Designing a minibinder against a cupredoxin family protein

The target is a cupredoxin family protein from Hyphomicrobiales.

Target sequence: MSYFKNSAILALVLAMPLGLARGSEEQGHHGQDESSANGIPGDMNKPSRLVAVSMREGDGKMLFVPDAVTVAKGEQIHFQLRNDGELEHEFVLGTAEEFAEHAEKMKAPDTMHRGPNAVLLGPKASGDLVWKFTTPGDFEFACLIPGHLEAGMKGKVVVK

Starting binder sequence: MIYVFYYSYKLKKGNWIKPKYVEYTEKQLKIFLKAFRNQVAKEHIEAYYKIFTEEEFEEFIKKQ

Computed backbone of the complex, before any changes:
């Protein structure tokens, strides 16, 4: 065990995961195909504003670049995503409340986010997400791979 | 070689999350751990973690 360099604190070992929450039901989002709190999947036959986003690690951080996007109500964004890092990362659109709830639950983390609002990218991979923002407000995007949100890997979307 | 990063942290409400884990190669673990420790220190989060080999983790889980 090559662990002794780190001063681990006592484990909260009693609370084993209950295992079976609903993590894998990706049969389409019967509540989310037409709604996320901030919008809906974009129509590829309509104009989009291109926003390139890099996912990366460096200088003791994991981050999105840029980590903030301002959007007009009704605007369709084409997120051009690139994982420039060495780790697997996600780009998940949502709200701070949704991400906080995710952090509290033991539910399966990454398989729940295979919906139209999420893209999972291995190292050096690229992907696209087209999204129409329909609701003004302060929203977020985040990496929900275990430990990455907790390490601060998130960004803001302001819909005006 | 694949390592398991097993962790928990204390919420502002005072309770600890149920432990989570993630697997990394050694190179990936070094990158991830530096980011995790920096953020935990920056935000003054009370956190616990332990790093296992896969075999060590299997034994650890059997004893829980």
């Amino acid at each position: 065990m090559s662990y002794f360099k780190n001063s681990a604190i006592l484990a909260l070992v009693l609370a084993m995961p209950l295992g079976l929450a609903r993590g894998s039901e990706e049969q389409g989002h019967h509540g989310q195909d037409e709604s996320s709190a901030n919008g809906i999947p974009g129509d590829m036959n309509k104009p989009s504003r291109l926003v390139a986003v890099s996912m990366r690690e460096g200088d003791g951080k994991m981050l999105f670049v840029p980590d903030a996007v301002t959007v007009a109500k009704g605007e369709q964004i084409h997120f051009q995503l690139r994982n420039d890092g060495e780790l697997e990362h996600e780009f998940v659109l949502g709200t701070a409340e949704e991400f906080a709830e995710h952090a509290e639950k033991m539910k399966a983390p990454d398989t729940m986010h295979r919906g139209p609002n999420a893209v999972l990218l291995g190292p050096k991979a690229s992907g696209d997400l087209v999204w129409k923002f329909t609701t003004p407000g302060d929203f977020e995007f985040a990496c929900l791979i275990p430990g990455h949100l907790e390490a601060g890997m998130k960004g803001k979307v302001v819909v005006k | 070689m694949i390592y398991v990063f097993y962790y928990s942290y204390k919420l502002k409400k005072g309770n600890w999350i149920k432990p989570k884990y993630v697997e990394y190669t050694e190179k990936q673990l070094k990158i991830f751990l530096k980011a995790f420790r920096n953020q935990v220190a920056k935000e003054h989060i009370e956190a616990y973690y332990k790093i296992f080999t896969e075999e060590e983790f299997e034994e650890f889980i059997k004893k829980q």

All structures here are computed, and every effect on binding comes from a calculation on the modelled interface rather than from an experiment.

Step 1. Q: What happens when the binder takes Y7W in its first strand and L33I, A35Q and N38E in its first helix? A: The set is predicted to be strongly deleterious, and no reliable complex emerges. In the starting design, Y7 lies against target P146 and G147 and hydrogen bonds to the G147 backbone and to E150. A35 rests on target K61 and M62, N38 hydrogen bonds to the target's G60 backbone, and L33 has no lasting contact. Larger side chains at 7 or 35 may fit badly, but no single mutation can be blamed.

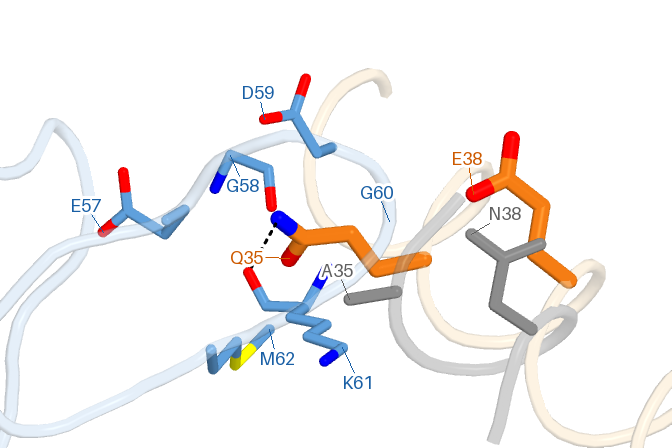
A35Q and N38E beside target E57 through M62, with old side chains in gray, new ones in orange and target residues in blue. The close-ups each come from a single predicted structure, whose polar contacts are dashed; only those that persist from model to model count as bonds in the text.

Step 2. Q: How do F32W and L33M, neighbors in the first helix, affect the starting design? A: They give a much poorer predicted binder, whose placement is uncertain. Binder F32 sits against target M62, G147 and H148, while L33 makes no consistent contact. Tryptophan may be too bulky for that site, although L33M could also contribute.

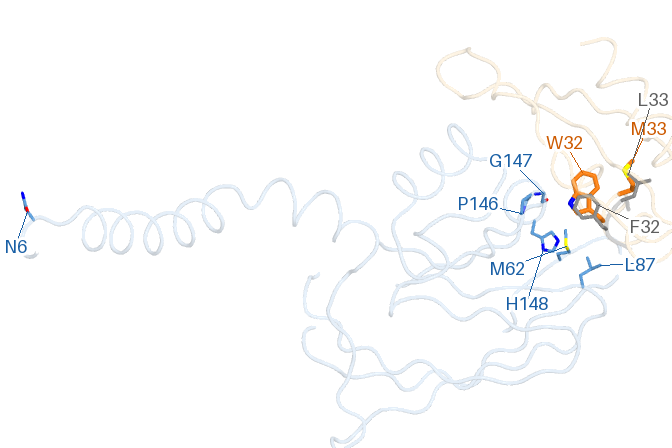
F32W and L33M, with target residues including M62, L87, G147 and H148.

Step 3. Q: What does K20Q do in the binder's second strand? A: It is predicted to be neutral. The lysine's salt bridge to target E150 goes, the binder shifts, and the glutamine lies against target M106 and hydrogen bonds to its backbone. One polar interaction seems to compensate for another. The starting design remains the running best.

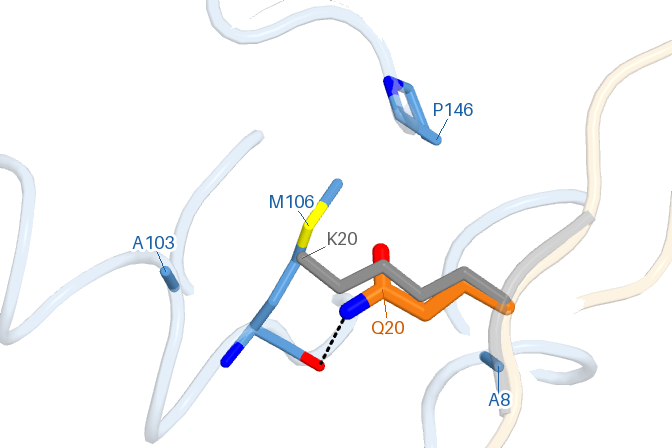
K20Q near target A103, M106 and P146, with the old binder laid onto the new pose.

Step 4. Q: How does the binder fare with K13N in a loop and A35L in the first helix? A: The calculation disfavors the pair and cannot place the binder with confidence. Asparagine lacks the charge behind K13's salt bridge to target E104, and leucine needs more room than A35 takes against target K61 and M62. Either could be responsible.

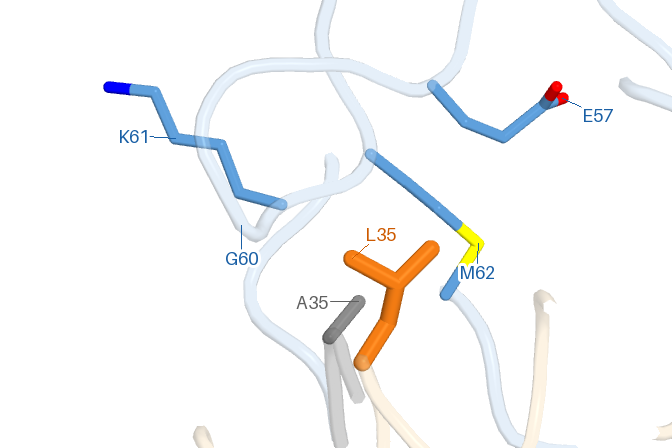
A35L with target E57, G60, K61 and M62.

Step 5. Q: What follows from Y9R in the first strand and L11K in the adjoining loop? A: The result is a better predicted binder and becomes the running best. R9 lies against target E150 and K11 against target E104, as their predecessors did. The binder moves, so that K20 exchanges its E150 salt bridge for contact with target P146, and F36 settles on target G147 and E150. Positive side chains plausibly suit these glutamates, though the gain cannot be divided between the mutations.

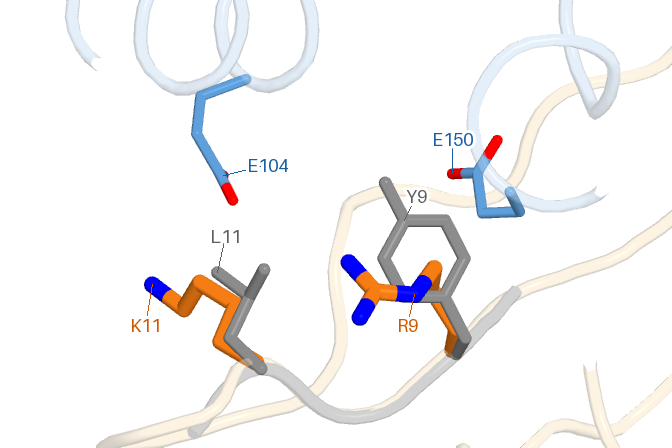
Y9R and L11K with target E104 and E150, the old binder overlaid on the new pose.

Step 6. Q: What is the effect of Y24E in the second strand with I61L in the second helix? A: The pair is strongly disfavored by the calculation. Binder Y24 covers target L87 and hydrogen bonds to H148, whereas the glutamate holds no stable contact. As the binder shifts, Y7 loses its contact with target P146 and its bond to the G147 backbone, and K11 leaves target E104. Binder position 61 stays clear of the target, so losing the tyrosine is the likelier cause.

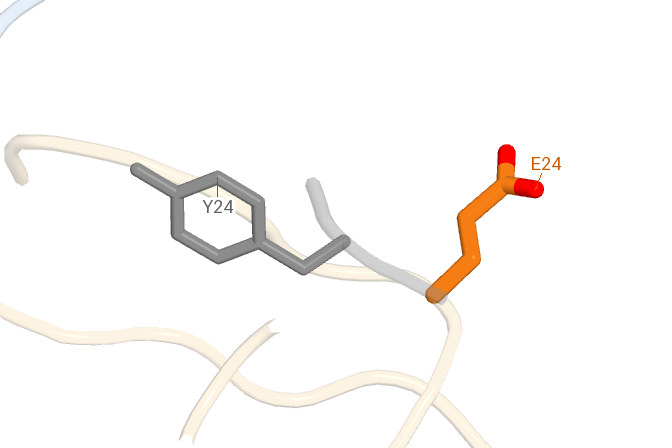
Y24E with the old binder laid onto the new pose and no target residue near enough to draw.

Step 7. Q: How does the running best respond to E23T in the second strand and F32Y in the first helix? A: These mutations are predicted to be deleterious. Y32 touches target M62, G147 and H148 just as phenylalanine did, and neither residue at 23 engages the target. The binder does shift, and F36 comes away from target E150. The added hydroxyl may be awkward here, but the contacts explain little.

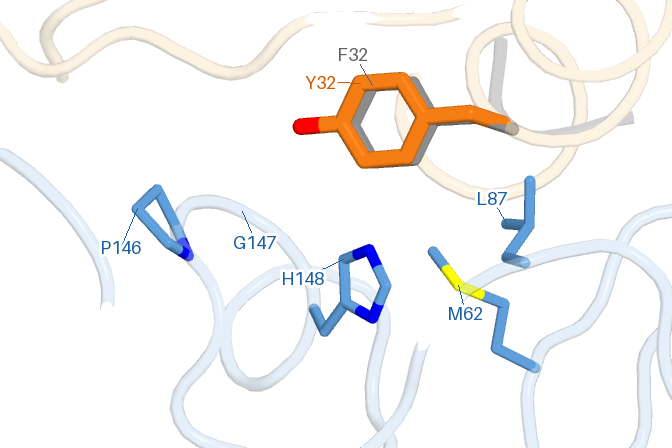
F32Y among target M62, L87, P146, G147 and H148.

Step 8. Q: What comes of V40T in the first helix? A: It is predicted to be strongly beneficial and joins Y9R and L11K in the running best. Threonine resembles valine in size, with a hydroxyl in place of a methyl group, and both only graze target E150. A more polar neighbor may suit that glutamate, and the binder's position changes, but the contacts do not account for so large a gain.

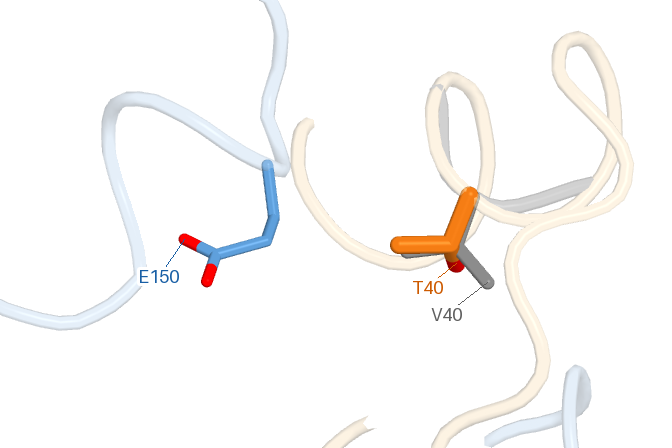
V40T near target E150, with the old binder superimposed on the new pose.

Step 9. Q: What does reversing a charge with E23K do in the second strand? A: The predicted effect is neutral, and the mutation is not kept. The binder shifts, but neither glutamate nor lysine makes lasting contact with the target. Charge at this position appears to matter little.

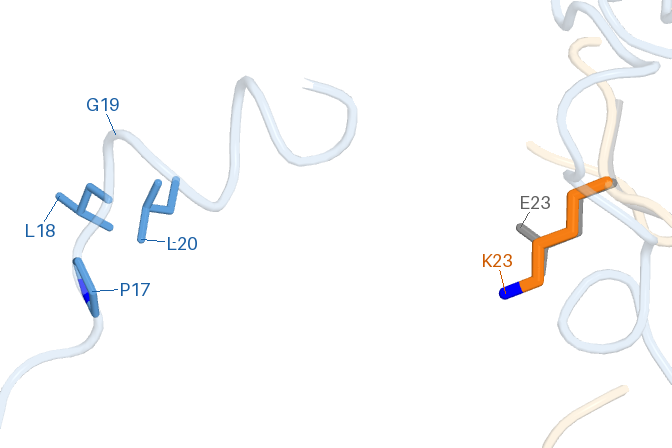
E23K with target P17, L18, G19 and L20.

Step 10. Q: What about K11M in the loop together with N38K in the first helix? A: The design is about as good a predicted binder as the running best, which stands. M11 stays against target E104 but cannot keep the salt bridge that K11 makes in the running best. With the binder repositioned, its K13 forms a salt bridge to E104 and its N15 a hydrogen bond, while K20 bonds to the target's M106 backbone. K38 lies on target G60 and bonds to the backbone of D59, where N38 bonded to that of G60. Gains and losses seem to cancel.

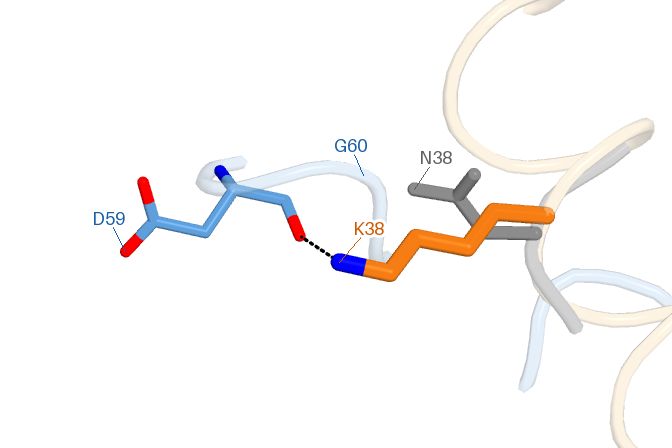
N38K beside target D59 and G60.

Step 11. Q: How do Y49F and T53F in the third strand turn out? A: They make a far poorer predicted binder. Neither position has regular contact with the target, before or after. Yet the binder moves, Y7 loses its hold on target P146 and G147, and V22 meets P146 instead. The effect is presumably indirect, perhaps through the way the binder's strands are arranged.

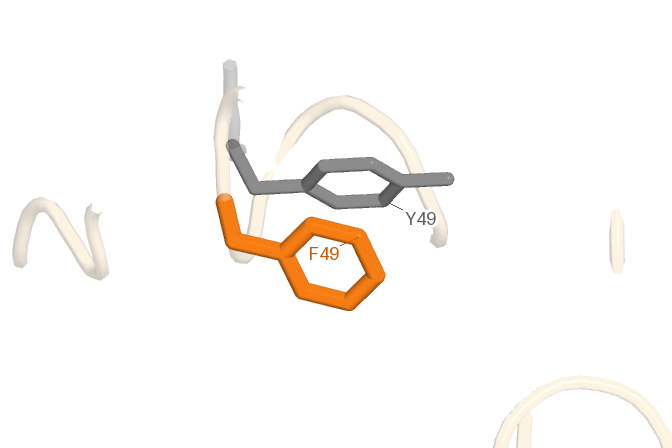
Y49F, with the old binder overlaid on the new pose and no target residue close enough to show.

Step 12. Q: What happens with I17T, in the loop before the second strand? A: The calculation strongly disfavors it. I17 only brushes target E104 and E150, and threonine loses even that. The binder shifts, with K11 leaving target E104 and K20 trading contact with target P146 for an E150 salt bridge. R9 gives up the salt bridge it makes to E150 in the running best and bonds to that residue's backbone. The larger, nonpolar isoleucine may help hold its neighbors in position.

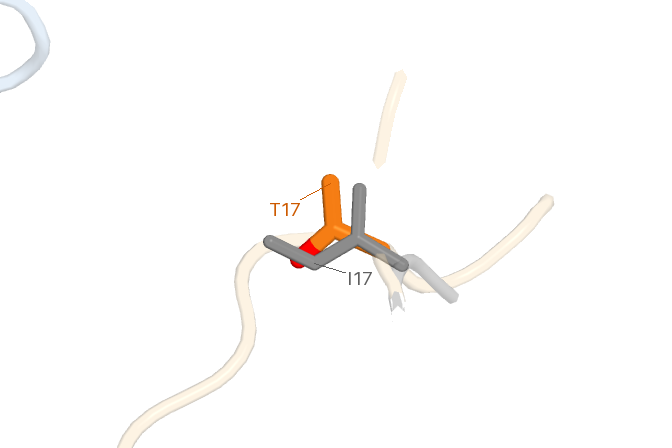
I17T, with the old binder laid onto the new pose and no target residue within drawing range.

Step 13. Q: What results from Y21H in the second strand, Y48K and Y49E in the third, and I61L in the second helix? A: The combination is favored by the calculation, and all four mutations enter the running best. Y21 rested on target A108, while H21 just skims target P146. Binder positions 48, 49 and 61 have no persistent target contact in either design. The contacts leave the gain unexplained, and no single mutation can claim it.

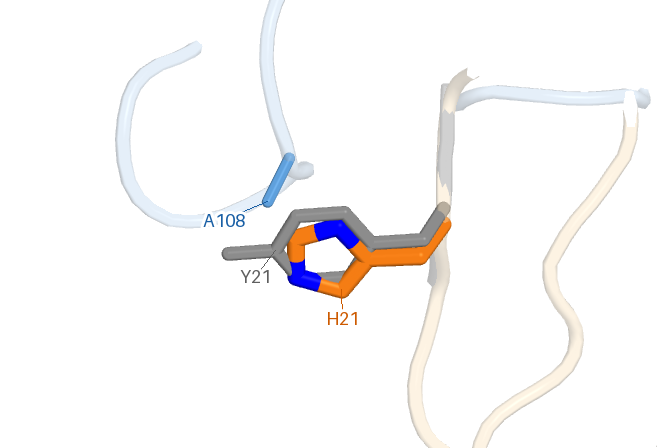
Y21H with target A108.

Step 14. Q: What if R9Y and H21Y restore the starting tyrosines in the first and second strands? A: The pair is predicted to be deleterious. Y9 still lies against target E150, but a hydrogen bond replaces the arginine's salt bridge, and binder Q39 loses contact with E150. Position 21 only skims target P146 either way. This suggests that a positive charge at 9 is useful, although the mutations are not tested separately.

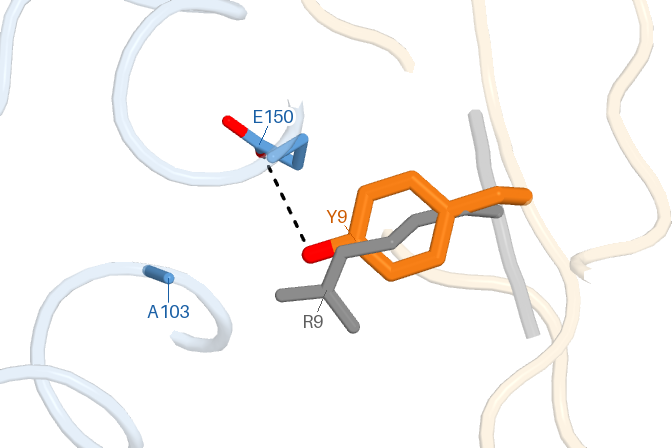
R9Y with target A103 and E150.

Step 15. Q: How does the binder take V22L in the second strand with I31K, F32W and T40F in the first helix? A: It becomes a much poorer predicted binder, with no dependable placement on the target. In the running best, I31 lies against target E57, E86 and L87, and F32 against target G147 and H148. V22 lightly touches target I145 and P146, and T40 grazes target E150. Every replacement is larger, so crowding is plausible. F32W also appears in step 2, but never alone.

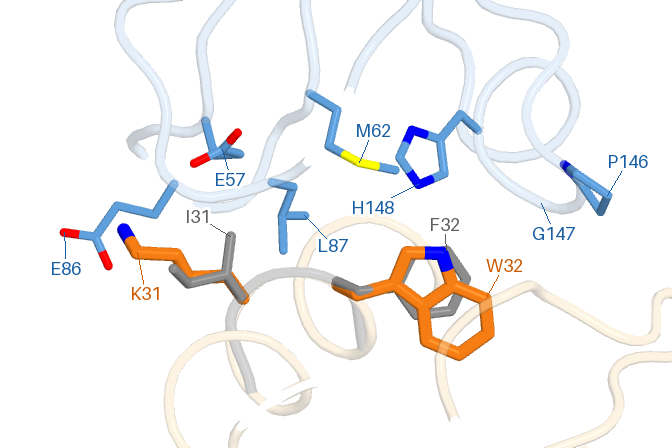
F32W and I31K, with target residues including E57, M62, E86, L87 and H148.

Step 16. Q: What does K11L, a return to the starting loop residue, do by itself? A: It is predicted to be neutral, and K11 stays. Leucine lies against target E104 as lysine does, though binder K20 loses a hydrogen bond to the target's A103 backbone. Together with step 10, this suggests that position 11 does not need a charge.

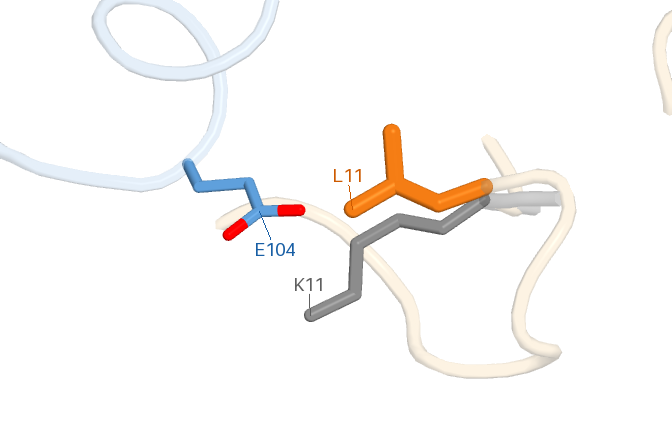
K11L next to target E104.

Step 17. Q: Where do Y24K in the second strand and F36Y, N38T and Q39N in the first helix lead? A: The set is heavily disfavored by the calculation. K24 only brushes target H148, losing the tyrosine's hydrogen bond and its contact with target L87. Y36 keeps target G147 but not E150, and T38 loses the bond to the target's G60 backbone. The shorter N39 takes up a bond to that backbone and keeps target A151, but no longer reaches E150 or G152. The binder shifts, also parting R9 from target E150 and K11 from target E104. As in step 6, losing Y24 is a suspect, though other mutations share the blame.

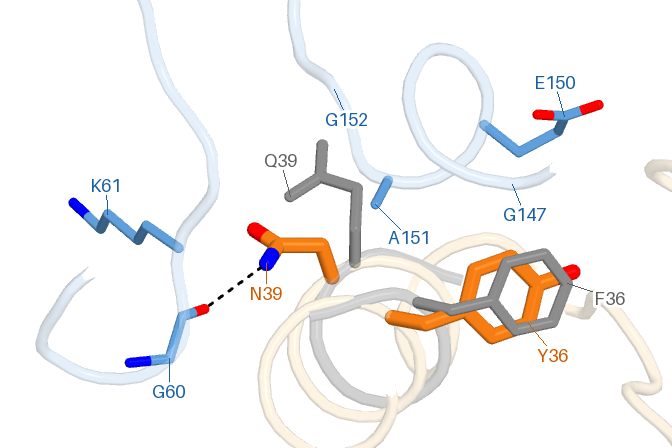
Q39N and F36Y, with target residues including G60, G147, E150 and A151.

Step 18. Q: What happens when I31N and F32Q put polar side chains in the first helix? A: The change is predicted to be strongly deleterious. N31 leaves target E57, E86 and L87 and hydrogen bonds to the target backbone from G58 through K61. Q32 moves from target G147 and H148 to M62 and L87. In the altered pose, R9 loses its salt bridge to target E150, and K20 comes off target A103 and P146. The new hydrogen bonds apparently cannot replace the nonpolar fit.

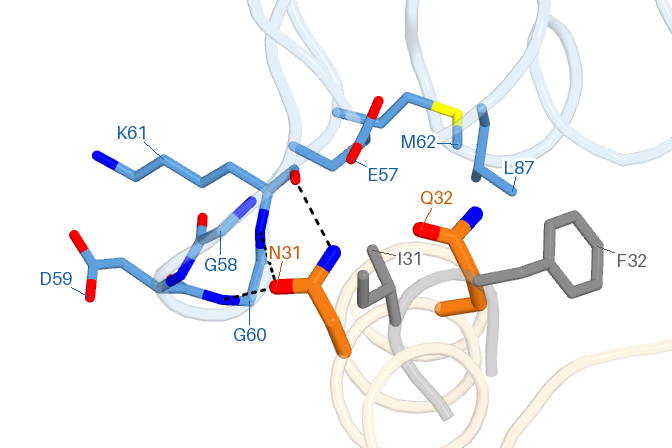
I31N and F32Q with target E57 through M62 and L87.

Step 19. Q: What is the outcome of R9L in the first strand with A35E in the first helix? A: The design is a poorer predicted binder and is set aside. L9 touches target E150 but cannot form a salt bridge. E35 keeps alanine's contacts with target K61 and M62, reaches G58 and G60, and bonds to the G60 and K61 backbone. The binder shifts, bringing F32 onto target L87 and N38 against target G60, while Y7 loses its packing on target G147 and E150 and its bond to E150. The added contacts seem not to repay these losses.

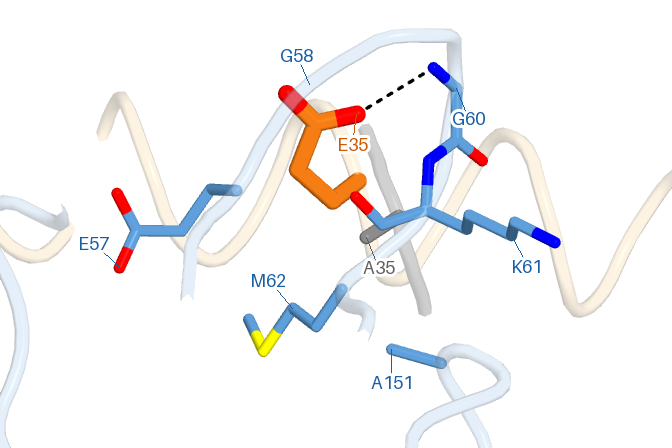
A35E with target residues including G58, G60, K61 and M62.

The best design overall comes from step 13 and carries Y9R, L11K, Y21H, V40T, Y48K, Y49E and I61L. It is a far better predicted binder than the starting design, and its interface is modelled with confidence.

Final binder sequence: MIYVFYYSRKKKKGNWIKPKHVEYTEKQLKIFLKAFRNQTAKEHIEAKEKIFTEEEFEEFLKKQ

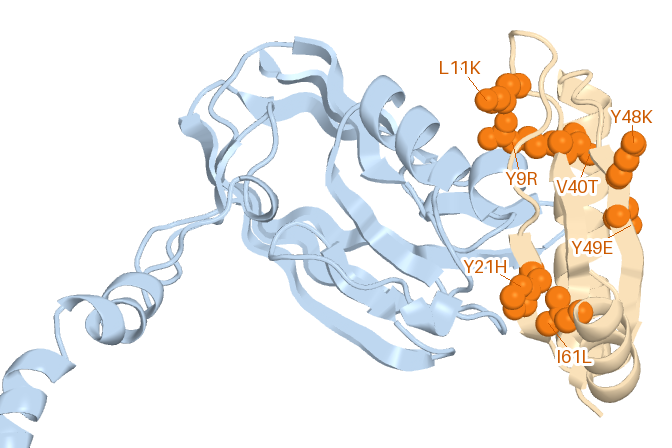
The whole final complex, with the target in pale blue, the binder in pale orange and side chains that differ from the start as orange spheres.

For this target, the predictions favor nonpolar binder residues I31 against target E57, E86 and L87, and F32 and F36 around target G147. Tyrosines at binder positions 7 and 24 combine packing with hydrogen bonds, Y7 to the target's G147 backbone and E150, and Y24 to target H148. Binder K27 and Q28 engage target E86, N38 bonds to the target's G60 backbone, and Q39 lies along target E150 through G152.

The predictions also favor arginine at binder position 9 facing target E150, and a small alanine at 35 against target K61 and M62, though these preferences rest on combined mutations. Single mutations support isoleucine over threonine at 17 and threonine over valine at 40. Binder positions 11, 20 and 23 appear more tolerant.

Designs are disfavored when they put a charge in place of Y24, make 31 and 32 polar, or enlarge 32 or 35. Extra hydrogen bonds do not ensure better predicted binding, and even mutations away from the interface can dislodge Y7 in the model, so the predictions favor keeping that residue seated on target P146 and G147.